# Swapping residues in a nanobody against XisI

The starting design is a nanobody (VHH), numbered sequentially, against the XisI protein from the Terrabacteria group.

Target: MVRIEEVKTEQYRQYVIDLVKRYVGYKPRYGEVELEAVMDHEHGHYEVITIGWENDERVHGCLLHIDLKDNKLWIQHDGTDAGIANLLVEMGVPKEDIVLGFQPLYKRPYTGFAVN

Starting nanobody: DVQLVESGGGLVQAGGSLRVSCAASGRPGSLITMGWFRQAPGKEREFVAAINWFLDKPYYADSVKGRFTISRDSAKNTVYLQMNSLKPEDTAVYYCAASSRSLGDLATAASAYKYWGQGTQVTVSS

Co-folded model of the target and the binder:
Amino acid sequence: MVRIEEVKTEQYRQYVIDLVKRYVGYKPRYGEVELEAVMDHEHGHYEVITIGWENDERVHGCLLHIDLKDNKLWIQHDGTDAGIANLLVEMGVPKEDIVLGFQPLYKRPYTGFAVN
Amino acid sequence: DVQLVESGGGLVQAGGSLRVSCAASGRPGSLITMGWFRQAPGKEREFVAAINWFLDKPYYADSVKGRFTISRDSAKNTVYLQMNSLKPEDTAVYYCAASSRSLGDLATAASAYKYWGQGTQVTVSS
């Protein structure tokens, strides 16, 4: 019986989907490196993956990883320059609903975001 | 890695209108804030307008509020500046600028922008 929480959680999901879609973009693939969206709506995992080659070196990594978990947005990795946590706040997500998952637990109380 | 190309400049009579465009290429999806600055001969570059790709909250210099409108087209990775009621004082080279960050109030500071276009001349004759 938490219909407000369900609406809020779906709003957060849409914000994350919009972020992921913006990063993978509409531009054609350039060179040997591309960005790929991986969206698991069932378990709340949202990623932007870098895949390709730079000369003879394999490029494979995570640019952005956000989980929707326990009605909060967990930033597991932010390889962007954007400062994704602050962008989500500007979009309307309260700081208490954002967890900096890439920070160890003992540091989280000092970030201004949720600990858990 | 990001390239910005302005277009649409030209000569226009005072009171007229003109639209300039800035197309982003390379990795435009990494850009969060895009804006316009202008520089008249002998003057410092000044802020005109800026917009965030995820927020519907444009910023304008006081000198252009009500006359200029900034907008964006996500499909084309392009921002536009619609300039109405042009005055001779609007004559300048207009530069597109972009940042990979959400800038907030810093959107008015040229030093906050990493990527710049080459500029497009706008000339308003009296």

The nanobody's CDR2 rests on target helices, with Trp53, Phe54 and Leu55 covering the target's Leu19, Arg22, Leu87, Glu90 and Met91. CDR1 and framework Asn77 hydrogen-bond to target Arg22, while CDR3 bonds to target Ala82 and Glu90. All structures and binding outcomes here come from prediction, not measurement.

## Mutant 1

Problem: How does the nanobody fare with glycine 29 to aspartate, lysine 57 to isoleucine and arginine 101 to lysine?

Solution: It ranks worse than the start, which remains the current lead. Gly29 only grazes target Arg22 and Tyr23, Arg101 brushes target Asp81 and Ala82, and Lys57 has no lasting contact. The mutant cannot be placed reliably, and these light contacts do not explain why.

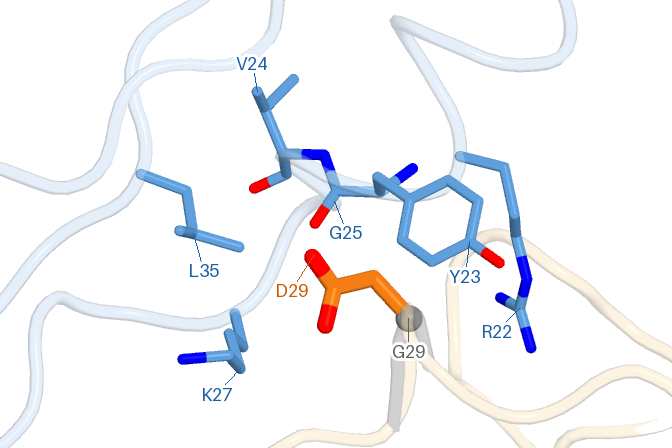
Glycine 29 to aspartate, overlaid on the earlier pose near target Arg22 and Tyr23, with the old residue gray, the new orange and the target blue. Dashes in these pictures mark polar contacts in a single prediction; the text follows the consensus of the predictions, so the two can differ.

## Mutant 2

Problem: What about lysine 57 to isoleucine, serine 100 to threonine and arginine 101 to lysine?

Solution: This mutant scores above the start and becomes the current lead. The pose shifts: Ile57 packs against target Glu90, Lys101 hydrogen-bonds to target Asp81's backbone, and position 100 loses its backbone bond to target Ala82. Nanobody Asn52 gains a bond to Glu90 as Leu55 leaves it, and Gly29 bonds to target Tyr26. No swap can be credited alone.

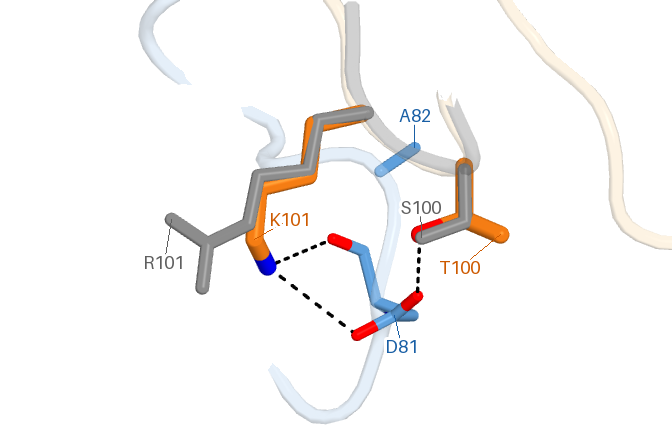
Serine 100 to threonine and arginine 101 to lysine by target Asp81 and Ala82, overlaid in the new pose.

## Mutant 3

Problem: Next come glycine 29 to aspartate, alanine 109 to glutamate and alanine 112 to leucine; what follows?

Solution: The calculation strongly disfavors them. Neither CDR3 alanine holds the target, but Gly29's backbone bonds to target Tyr26. No credible pose remains; aspartate may disturb CDR1 here, though blame cannot be assigned.

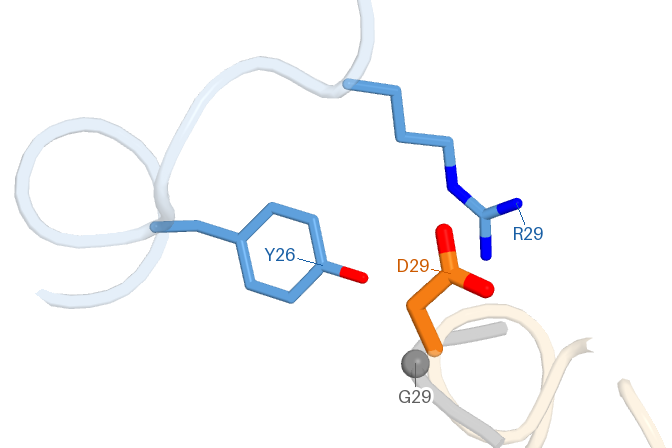
Glycine 29 to aspartate, overlaid near target Tyr26 and Arg29.

## Mutant 4

Problem: How do serine 30 to arginine, phenylalanine 54 to methionine and tyrosine 59 to tryptophan compare?

Solution: They rank far worse, leaving the pose uncertain. Ser30 merely skims target Tyr26, but Phe54 packs against target Leu19, Arg22, Tyr23 and Leu87, and Tyr59 hydrogen-bonds to target Glu90. Losing either the phenyl ring or the tyrosine hydroxyl could be costly.

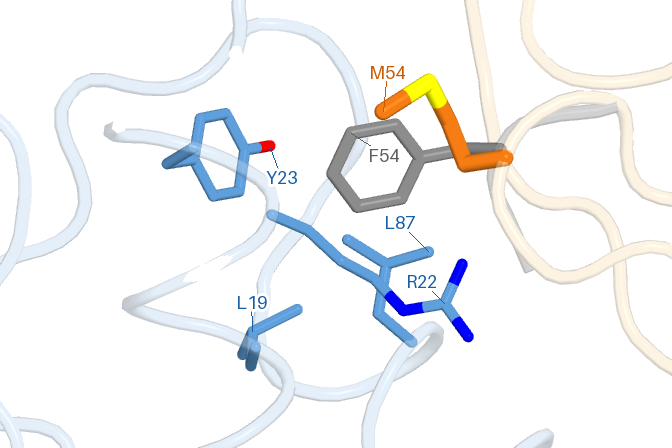
Phenylalanine 54 to methionine, overlaid among target Leu19, Arg22, Tyr23 and Leu87.

## Mutant 5

Problem: What comes of glycine 29 to methionine, leucine 55 to tyrosine and serine 102 to tryptophan?

Solution: The mutant scores far below the current lead and docks unreliably. In the lead, Gly29 bonds to target Tyr26, Leu55 fits against target Arg22, Leu87 and Met91, and Ser102 bonds to target Ala82, Asn86, Leu87 and Glu90. Every replacement is larger, so crowding is plausible.

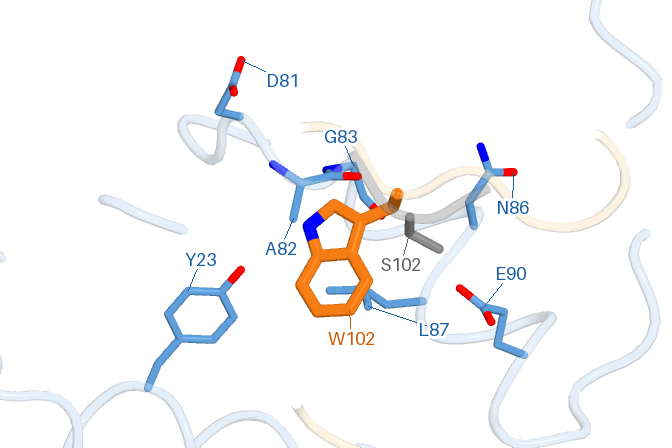
Serine 102 to tryptophan, overlaid near target Ala82, Asn86, Leu87 and Glu90.

## Mutant 6

Problem: Where do asparagine 52 to aspartate, lysine 101 to tyrosine and serine 102 to threonine rank?

Solution: Far worse, with no dependable pose. Aspartate would replace Asn52's hydrogen bond to target Glu90 with a like charge. Tyrosine removes the amine of Lys101, which bonds to target Asp81, and threonine adds a methyl at closely packed Ser102. Any could be responsible.

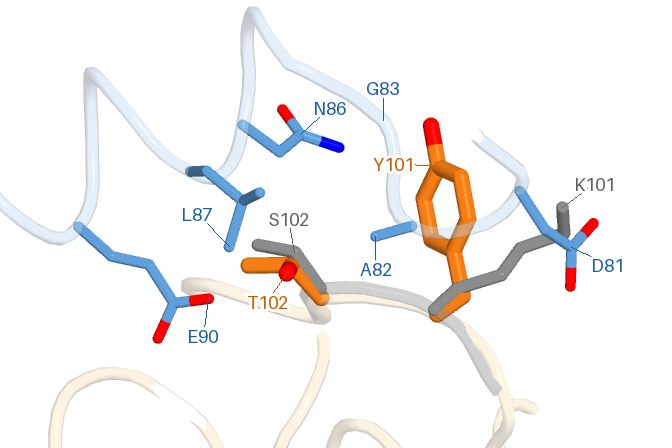
Serine 102 to threonine and lysine 101 to tyrosine, overlaid near target Asp81, Ala82 and Glu90.

## Mutant 7

Problem: What does alanine 107 to tyrosine do alone?

Solution: It is predicted to stabilize the complex and becomes the current lead. Neither residue holds the target, so tyrosine probably acts by reshaping CDR3. Nanobody Asp105 gains a salt bridge to target Lys95, and Ser102 and Leu103 gain backbone bonds to target Asn86 and Glu90, respectively. The Gly29 bond and Ile57 packing disappear.

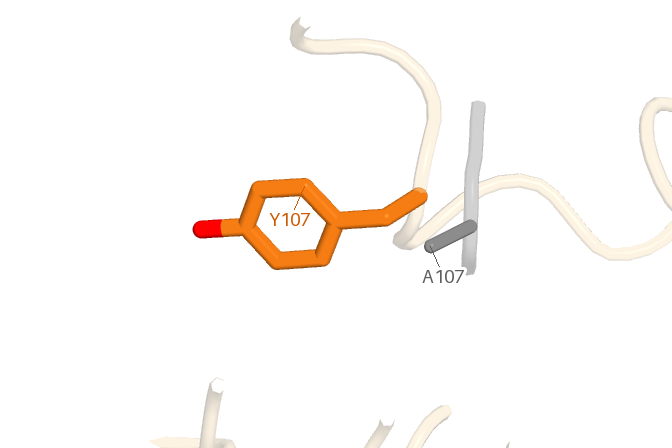
Alanine 107 to tyrosine, with no target residue close enough to draw.

## Mutant 8

Problem: How does phenylalanine 54 to isoleucine fare?

Solution: It ranks far worse, without a trustworthy pose. Phe54 bonds through its backbone to target Arg22 and packs against target Arg22, Tyr23 and Leu87. Isoleucine is also hydrophobic, which suggests that the broad, flat ring is what suits this patch.

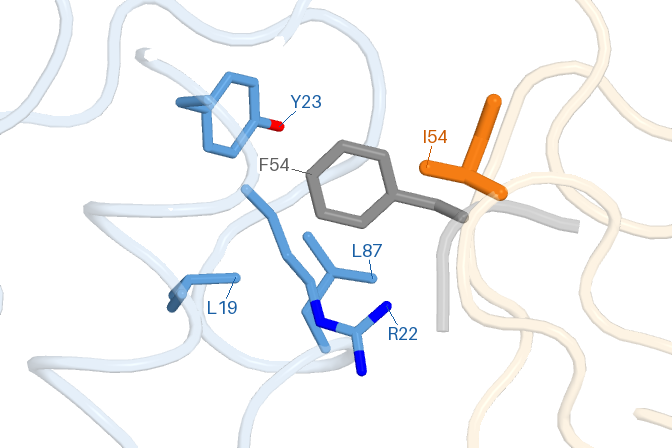
Phenylalanine 54 to isoleucine, overlaid among target Arg22, Tyr23 and Leu87.

## Mutant 9

Problem: What is the effect of proline 58 to threonine?

Solution: The calculation favors it, and it becomes the current lead. Neither residue makes a steady target contact, so contacts do not explain the gain. Removing proline's backbone constraint may let CDR2 settle better.

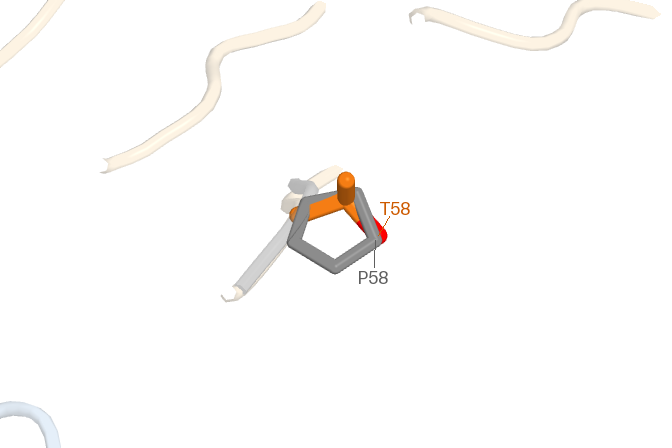
Proline 58 to threonine, with no target residue within drawing range.

## Mutant 10

Problem: What happens with glycine 29 to aspartate by itself?

Solution: It scores level with the current lead, which stays. Position 29 now has no lasting target contact as either residue, which may be why aspartate is tolerated in this design.

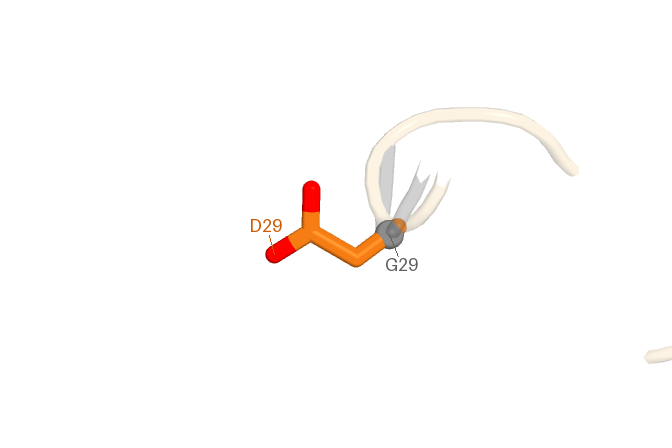
Glycine 29 to aspartate, with no target residue near enough to show.

## Mutant 11

Problem: How does serine 102 to arginine compare?

Solution: It is predicted to destabilize the complex greatly, and no reliable pose emerges. Ser102 nestles against target Asn86 and Leu87, bonding to their backbones and to target Ala82 and Glu90. Arginine could in principle pair with Glu90, but probably lacks room.

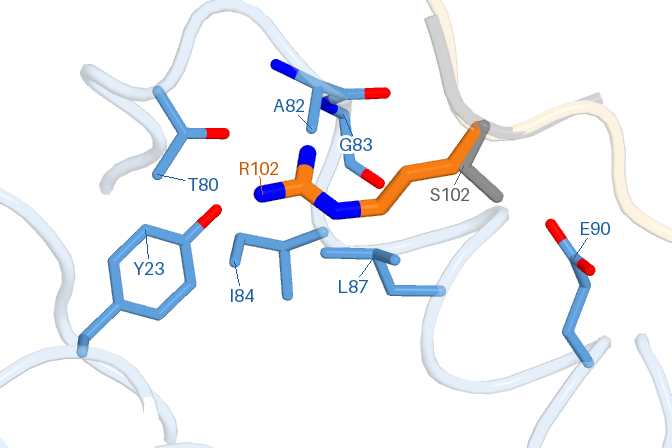
Serine 102 to arginine, overlaid near target Ala82, Leu87 and Glu90.

## Mutant 12

Problem: What about asparagine 52 to histidine, leucine 55 to tryptophan and leucine 103 to lysine?

Solution: The mutant scores far below the current lead, its placement uncertain. Leu103 hardly meets the target, whereas Asn52 bonds to target Glu90 and Leu55 lies against target Arg22, Leu87 and Met91. Rings may overfill these CDR2 positions, though the swaps cannot be separated.

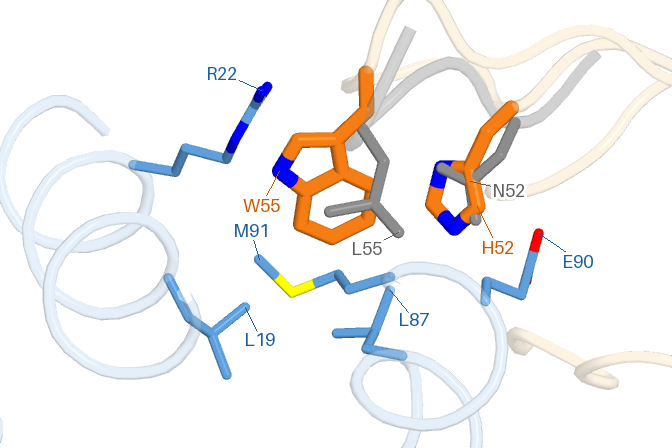
Leucine 55 to tryptophan and asparagine 52 to histidine, overlaid near target Leu87, Glu90 and Met91.

## Mutant 13

Problem: How do glycine 29 to aspartate, serine 99 to threonine and leucine 106 to arginine fare?

Solution: They rank about the same as the current lead and are not kept. None of these positions holds the target before or after. Nanobody Thr100 gains a hydrogen bond and Lys101 a salt bridge, both to target Asp81, so added contacts need not improve a prediction.

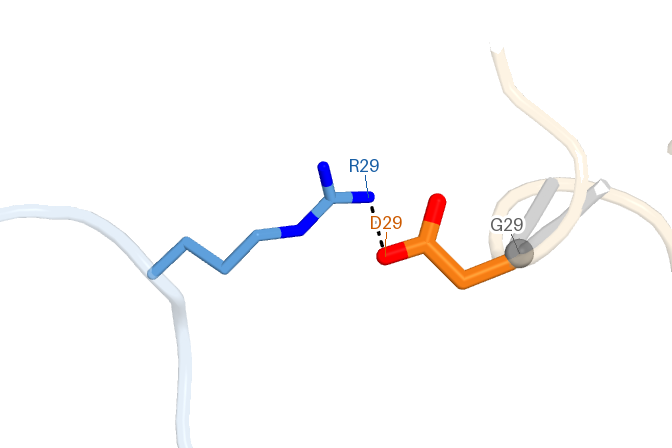
Glycine 29 to aspartate near target Arg29.

## Mutant 14

Problem: What follows from aspartate 105 to asparagine?

Solution: The calculation strongly disfavors it. Asp105 forms a salt bridge with target Lys95, while neutral Asn105 only brushes target Val89. Their sizes are similar, so the lost charge is the likely cause.

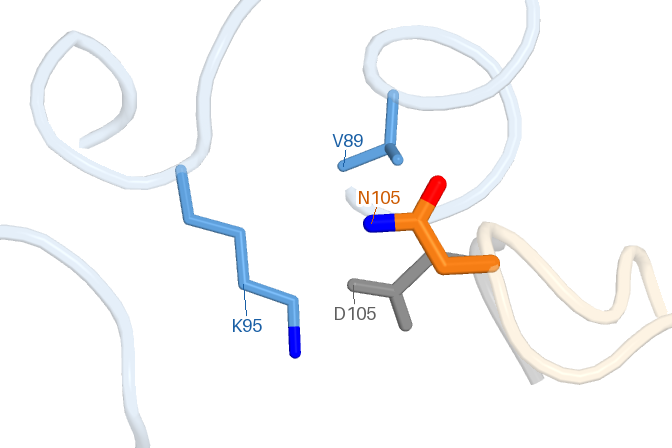
Aspartate 105 to asparagine beside target Val89 and Lys95.

## Mutant 15

Problem: Where does asparagine 52 to tyrosine rank?

Solution: Far worse, with no convincing pose. Asn52 both packs against and hydrogen-bonds to target Glu90. Tyrosine can also donate a hydrogen bond, but its long ring probably cannot match the compact amide's geometry.

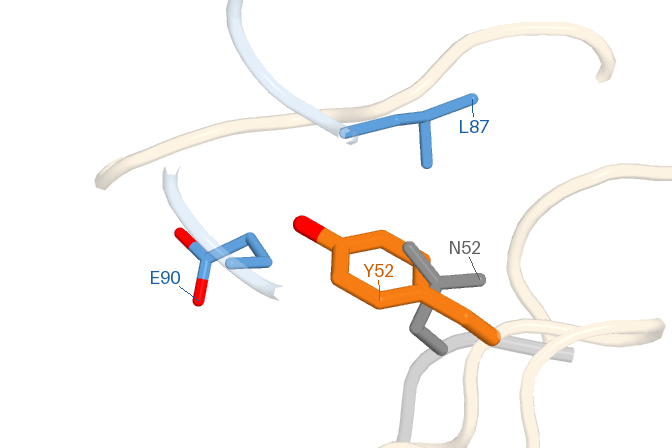
Asparagine 52 to tyrosine beside target Leu87 and Glu90.

## Mutant 16

Problem: What do isoleucine 32 to valine, phenylalanine 54 to leucine and serine 102 to glutamine do?

Solution: They score far below the current lead and dock unreliably. Valine shortens the side chain touching target Ala82, leucine removes the ring against target Tyr23, and glutamine enlarges the residue beside target Asn86 and Leu87. The last two echo earlier losses, but none is isolated here.

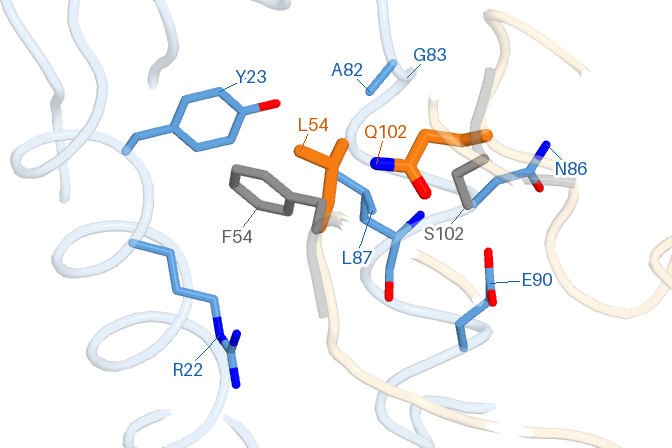
Serine 102 to glutamine and phenylalanine 54 to leucine, overlaid near target Tyr23, Asn86 and Leu87.

## What this target wants

The best design is mutant 9, carrying Ile57, Thr58, Thr100, Lys101 and Tyr107. It ranks far better than the start, with a moderately confident predicted interface.

Final nanobody: DVQLVESGGGLVQAGGSLRVSCAASGRPGSLITMGWFRQAPGKEREFVAAINWFLDITYYADSVKGRFTISRDSAKNTVYLQMNSLKPEDTAVYYCAASTKSLGDLYTAASAYKYWGQGTQVTVSS

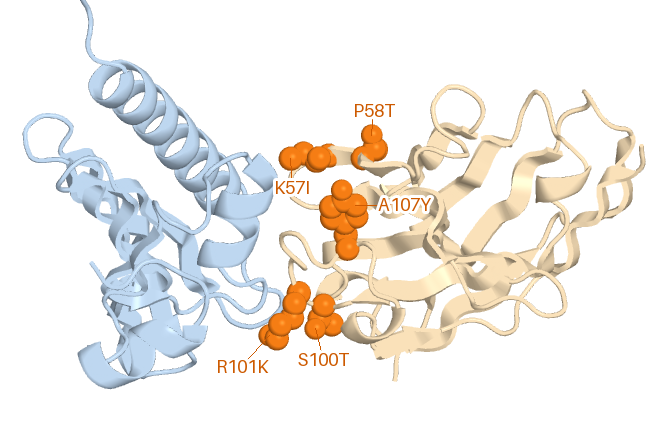
The final complex, with the target pale blue, the nanobody pale orange and changed side chains as orange spheres.

The predictions favor four nanobody features: an aromatic Phe54 against target Arg22, Tyr23 and Leu87; a compact, neutral Asn52 bonding to target Glu90; a small, polar Ser102 beside target Asn86 and Leu87; and a negative Asp105 facing target Lys95. Each is supported by a single swap.

Nanobody Ile32 and Leu55 add hydrophobic packing, while Tyr59 and Lys101 add hydrogen bonds, though these are changed only in combination. The predictions disfavor enlarging 52 or 102, making 54 nonaromatic, or neutralizing 105. They favor keeping those anchors and tuning loop positions outside the interface, as with Thr58 and Tyr107.